# Designing a minibinder for the Ataxin-2 Sm domain

The target is the Sm domain of the Ataxin-2 homolog from Drosophila pseudoobscura pseudoobscura.

Target sequence: FFMHSATALVGSVVEVVLRSGNIYEGVFRTFSGNFDIALELPACIKSKNLPEEGKVPKHIIFPADTVVKIVAKDFD

Starting binder sequence: SDSGGKRTRFVIEIYRNKEDGSREMLVRILVTVYRDKNGNLVVEPRVVYQKDPKLAQAITDALNSVAQQ

The predicted pose of the binder on its target:
Amino acid sequence: FFMHSATALVGSVVEVVLRSGNIYEGVFRTFSGNFDIALELPACIKSKNLPEEGKVPKHIIFPADTVVKIVAKDFD
Amino acid sequence: SDSGGKRTRFVIEIYRNKEDGSREMLVRILVTVYRDKNGNLVVEPRVVYQKDPKLAQAITDALNSVAQQ
């Protein structure tokens, strides 16, 4: 079974801050086999002043070396 | 030195909202990731703050399981 991957965060809305400065918000799924961070229904929040891009994939994978921070802001 | 791949570091922070509208940090974990000289993925979580120790442990366990420890 794979029930041991980041179960506490699964289903939480998180922000992923990238080294590029871009920020994505989405529902956390898991850390993949190469230790990539997977989000469902992501939305790019590149800057707080920018409107949404409009094209959003169902999921996105971030290689760990592109990530600076993962934040769950309203964890219950 | 040049014996290993480059190391990458990122932070996991977990907050909850309090009733007064403020945000309270529950966990902060510094995560270092690299491949050793054999190509094996190494994931090293370090808990730097834990108001919620059970949550910190759960996330640490999940991170360690990804590294196939």

All structures and binding outcomes here are computed by a model, not measured.

## Design 1

What follows from p.Glu13Val and p.Asn17Tyr in the binder's first strand?

Prediction: Computed binding goes down sharply, so the starting sequence remains the working design. Glu13 originally forms a salt bridge with target Lys69, and Asn17 a hydrogen bond with target Asp74. Losing these polar partners may matter, but the mutant cannot be placed reliably, and neither mutation can be blamed alone.

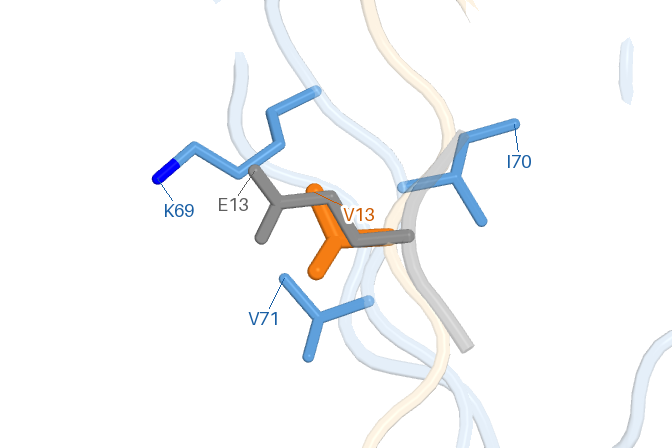
The p.Glu13Val site, with the old side chain gray, the new one orange, and target Lys69, Ile70 and Val71 blue. The close-ups each come from a single predicted structure, whose polar contacts are dashed; the discussion ignores those that don't recur across predictions.

## Design 2

How does p.Val11Ile, also in the first strand, fare?

Prediction: The modelled interface is about as good, and Val11 stays. Both residues form backbone hydrogen bonds with target Val68 and Ile70. Isoleucine adds contact with target Lys69, but binder Ile14 loses some packing.

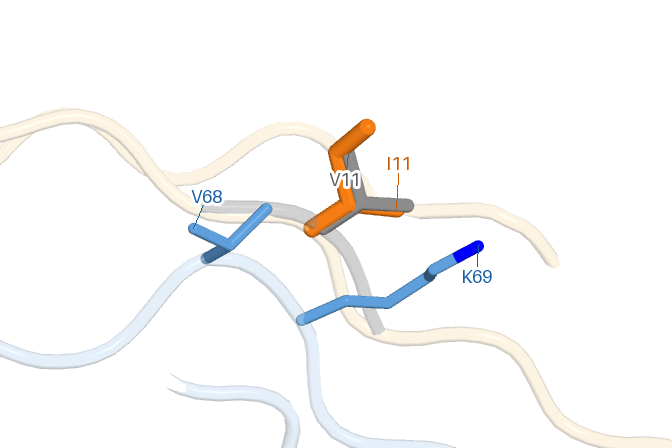
Mutation p.Val11Ile beside target Val68 and Lys69.

## Design 3

What does p.Ala62Ser do in the binder's helix?

Prediction: Computed binding hardly moves, and the mutation is dropped. Alanine touches target Ser5, whereas serine touches target Ala6, apparently trading one small contact for another.

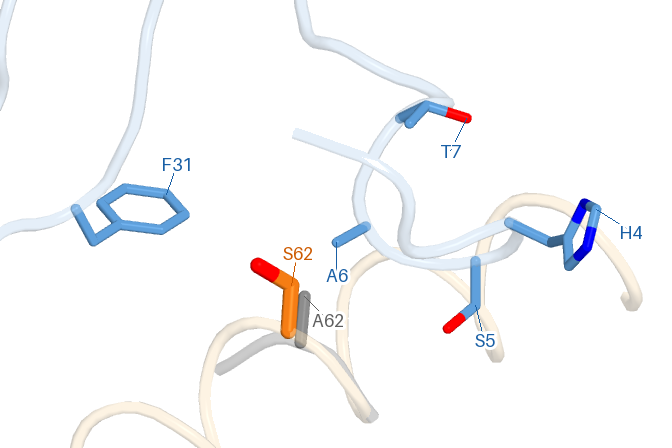
Mutation p.Ala62Ser near target Ser5, Ala6 and Thr7.

## Design 4

What happens with p.Val11Pro in the first strand and p.Ser65Phe in the helix?

Prediction: The pair is level by the score and is not kept. Proline lacks an amide hydrogen and loses the backbone bond to target Val68, but retains the one to Ile70 and touches Lys69. Neither residue at binder position 65 engages the target consistently.

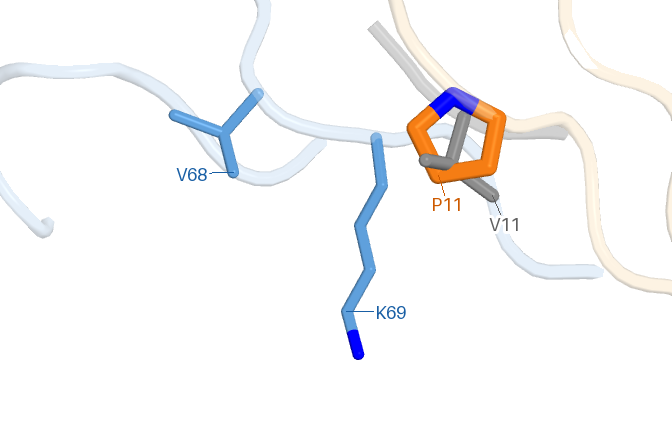
Mutation p.Val11Pro beside target Val68 and Lys69.

## Design 5

How does the helix respond to p.Ala62Thr?

Prediction: This design is expected to bind about equally well, so Ala62 stays. Threonine keeps alanine's contact with target Ser5 and also reaches Ala6, without evident benefit.

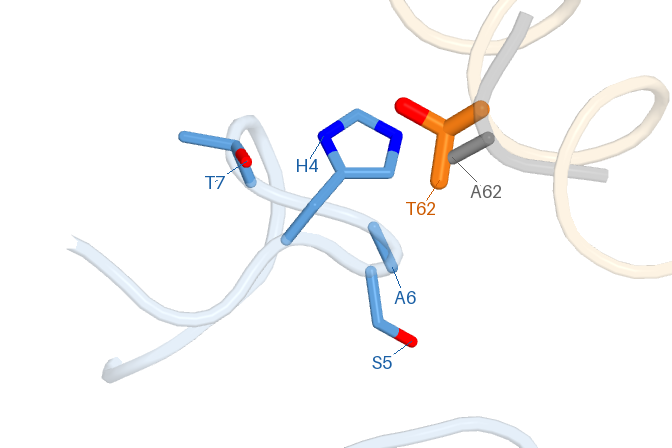
Mutation p.Ala62Thr near target Ser5 and Ala6.

## Design 6

What is the effect of p.Val66Gly, late in the helix?

Prediction: Computed binding is essentially unchanged, and Val66 is retained. Valine rests against target Phe31 and Phe35, which glycine only grazes. Binder Arg16 gains a salt bridge with target Asp76, possibly offsetting the loss.

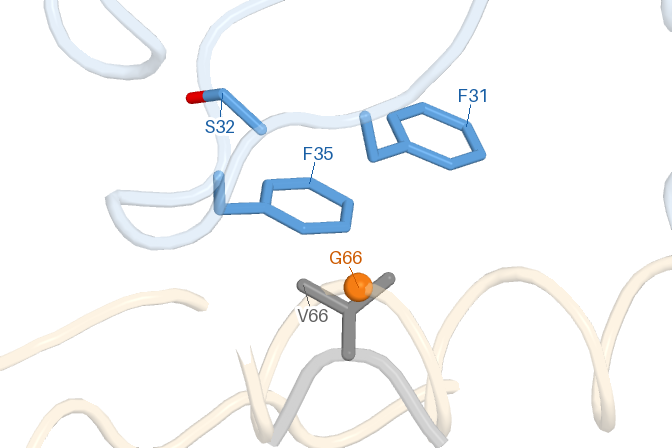
Mutation p.Val66Gly facing target Phe31, Ser32 and Phe35.

## Design 7

What comes of p.Tyr15Leu in the first strand?

Prediction: The modelled interface holds steady, and Tyr15 stays. Leucine preserves both the packing against target Val71 and Lys73 and the backbone bonds to Ala72 and Phe75, suggesting that the aromatic ring is dispensable.

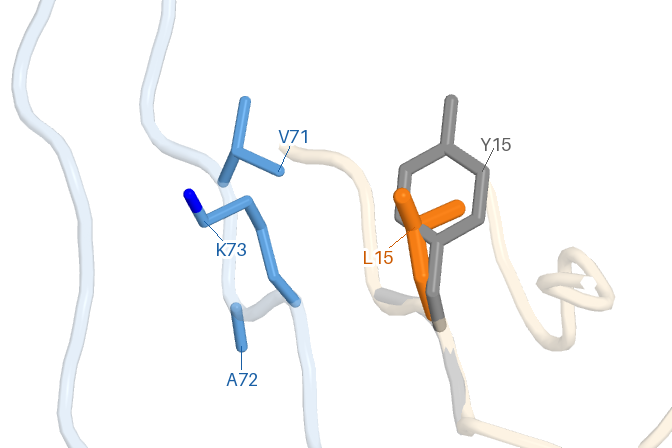
Mutation p.Tyr15Leu alongside target Val71, Ala72 and Lys73.

## Design 8

How do p.Thr8Phe and p.Phe10Asp act together in the first strand?

Prediction: The design is predicted to bind worse and is discarded. Phe8 adds target Ala64 to threonine's contact with Asp65. Binder Phe10 lies among target Phe35, Val67, Val68 and Ile70; aspartate keeps only Val67 of these and hydrogen-bonds to the Lys69 backbone. A charge in this hydrophobic patch is the likely cost, though the mutations are not tested separately.

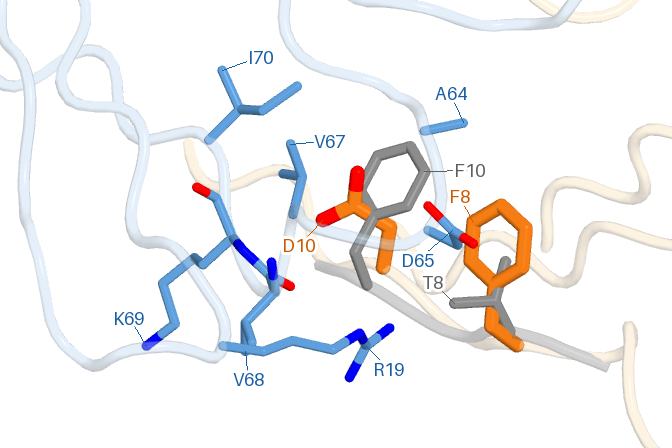
Mutations p.Thr8Phe and p.Phe10Asp with target Ala64, Asp65, Val67, Val68 and Ile70.

## Design 9

Where does p.Ala62Asn in the helix lead?

Prediction: Computed binding stays about the same, and the working design is unchanged. Asparagine exchanges contact with target Ser5 for a hydrogen bond to Thr7. Such a bond may do little more than replace one with water.

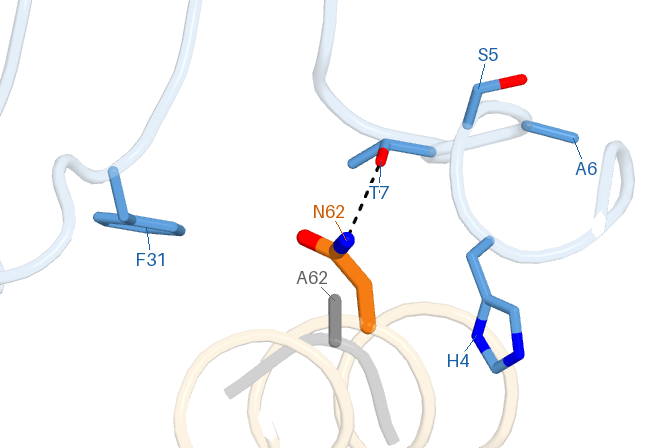
Mutation p.Ala62Asn near target Ser5 and Thr7.

## Design 10

What results from p.Val11Glu and p.Arg16Val in the first strand?

Prediction: The modelled interface deteriorates, and neither is kept. Glu11 preserves the backbone bonds to target Val68 and Ile70, while binder position 16 only brushes the target before and after. Binder Arg9 loses its bond to target Arg19, but that also happens in neutral designs, so the contacts leave this decline unexplained.

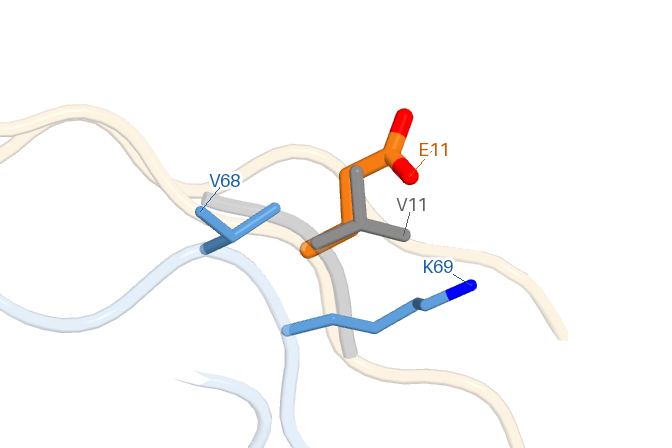
Mutation p.Val11Glu beside target Val68 and Lys69.

## Design 11

What does p.Val66Leu do in the helix?

Prediction: It ties by the score, leaving Val66 in place. Leucine meets target Phe31 and Phe35 just as valine does, so extra bulk seems to add little.

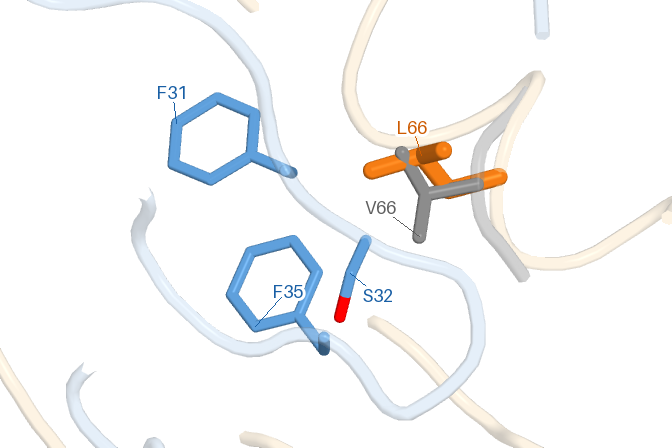
Mutation p.Val66Leu facing target Phe31 and Phe35.

## Design 12

How does p.Thr8Ile, early in the first strand, fare?

Prediction: Computed binding goes up slightly, and Ile8 joins the working design. Threonine touches target Asp65; isoleucine also reaches Ala64, whose methyl group plausibly suits a nonpolar neighbour. Nearby, binder Phe10 shifts from target Phe35 to Phe31. Phe8 also reaches target Ala64 in design 8, where its companion mutation may mask any benefit.

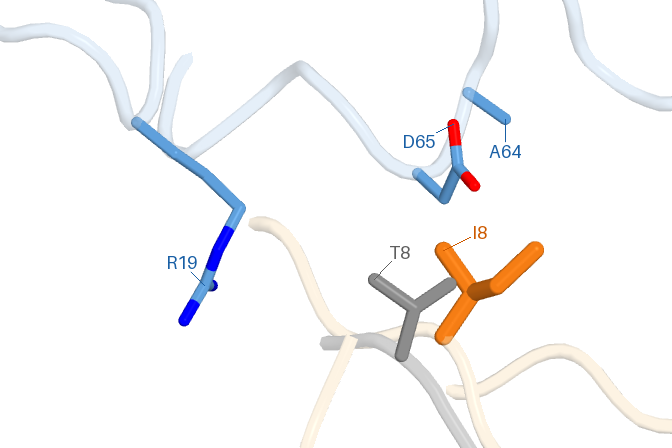
Mutation p.Thr8Ile with target Arg19, Ala64 and Asp65.

## Design 13

What happens when p.Leu41Gln is added in the third strand?

Prediction: This is expected to be a stronger binder, and it becomes the working design. Glutamine retains leucine's contact with target Phe35 and adds a hydrogen bond to the Gly33 backbone. Its polar tip probably suits this edge of the aromatic patch, outweighing the lost bond between binder Arg35 and target Asn34.

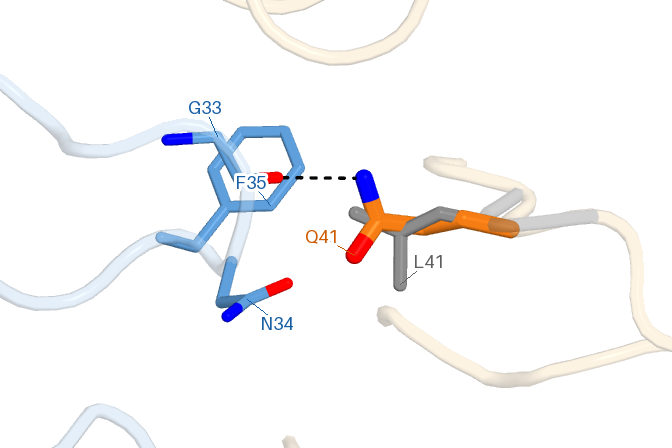
Mutation p.Leu41Gln beside target Gly33, Asn34 and Phe35.

## Design 14

What follows from p.Asn17Arg in the first strand with p.Ala62Thr in the helix?

Prediction: The modelled interface improves slightly, and both are carried forward. Arg17 replaces asparagine's hydrogen bonds to target Asp74 with a salt bridge, and binder Arg23 gains one to the same residue. Binder position 62 goes from touching target Thr7 to hydrogen-bonding with the Ala6 backbone. Threonine's neutrality in design 5 points toward the charge pairing, but the background differs, so credit remains uncertain.

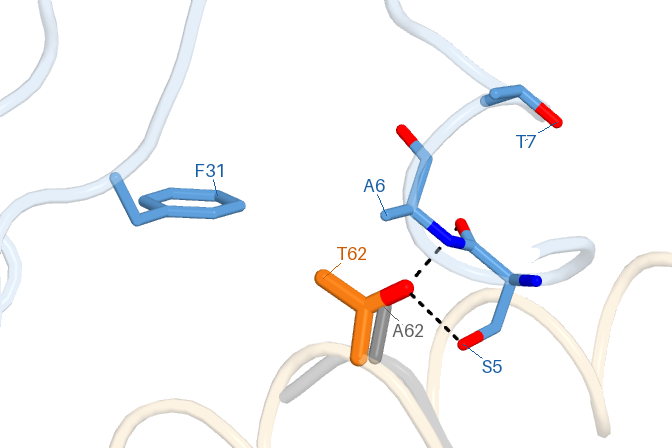
Mutation p.Ala62Thr near target Ala6 and Thr7.

## Design 15

How do p.Ile12Val in the first strand and p.Asp61Leu in the helix perform?

Prediction: Computed binding is much the same, and neither is adopted. Ile12 skims target Phe31 and Ile70, and valine skims Leu9 and Ile70. Binder position 61 has no lasting target contact either way, so little seems at stake.

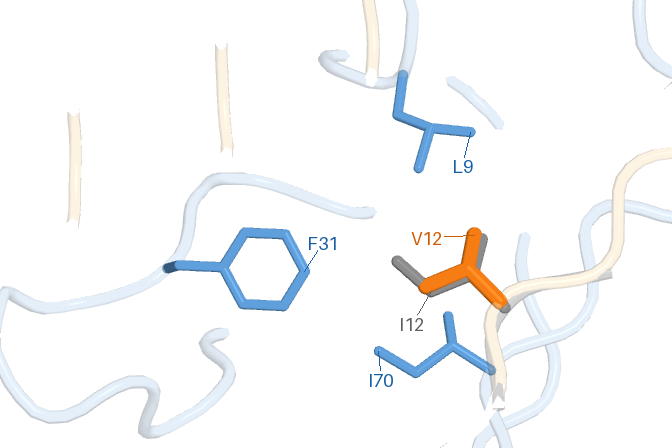
Mutation p.Ile12Val with target Leu9, Phe31 and Ile70.

## Design 16

What comes of p.Leu26Phe in the second strand and p.Asp61Phe in the helix?

Prediction: The design is predicted to bind about as well, and the working design stands. Leu26 is only marginally in reach of target Phe75, and Asp61 has no stable partner there. Neither new ring settles against the target, which probably explains the tie.

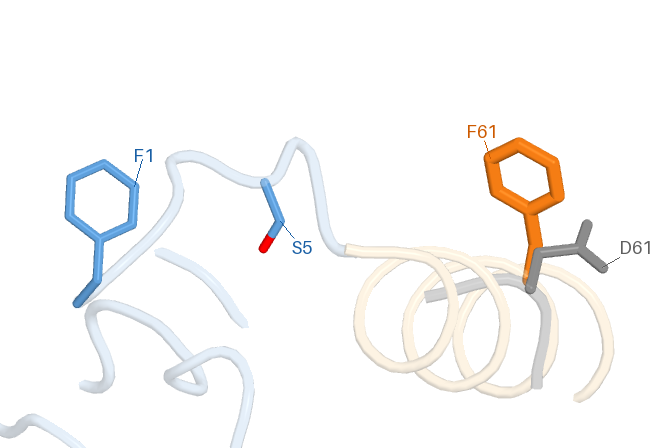
Mutation p.Asp61Phe with target Phe1 and Ser5.

## What this target wants

The best design overall is design 14, carrying p.Thr8Ile, p.Asn17Arg, p.Leu41Gln and p.Ala62Thr. It is predicted to bind far better than the start, with a confidently modelled interface.

Final sequence: SDSGGKRIRFVIEIYRRKEDGSREMLVRILVTVYRDKNGNQVVEPRVVYQKDPKLAQAITDTLNSVAQQ

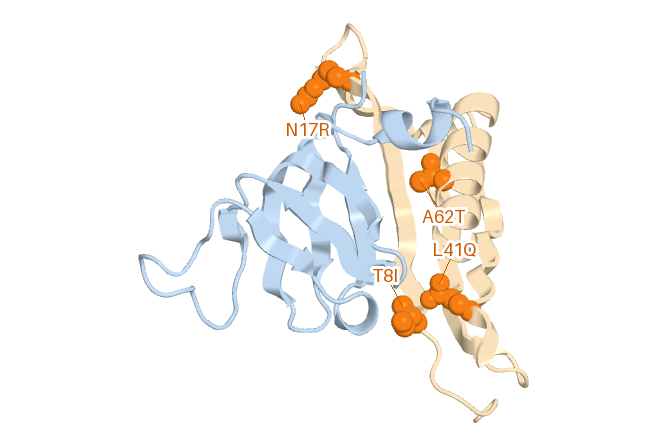
The final complex, with the target pale blue, the binder pale orange and the mutated side chains as orange spheres.

The predictions favor a binder strand whose positions 11, 13 and 15 pair through their backbones with target Val68, Ile70, Ala72 and Phe75. Nonpolar side chains surround this pairing: binder Ile8 meets target Ala64, binder Phe10 covers the patch around target Val67 and Ile70, and binder Val33, Val43, Leu63 and Val66 gather around target Phe35.

At the edges, the predictions favor glutamine at binder position 41 to reach the target Gly33 backbone and, less certainly, arginines at 17 and 23 beside target Asp74. Binder position 15 accepts leucine, 62 accepts small or polar residues, and 66 accepts glycine or leucine.

The changes to avoid, each seen only within a pair, are aspartate at binder position 10, replacing Glu13 and Asn17 with valine and tyrosine, and combining Glu11 with Val16. Hydrophobic bulk at binder positions 26, 61 and 65, where it makes no lasting target contact, brings no predicted gain.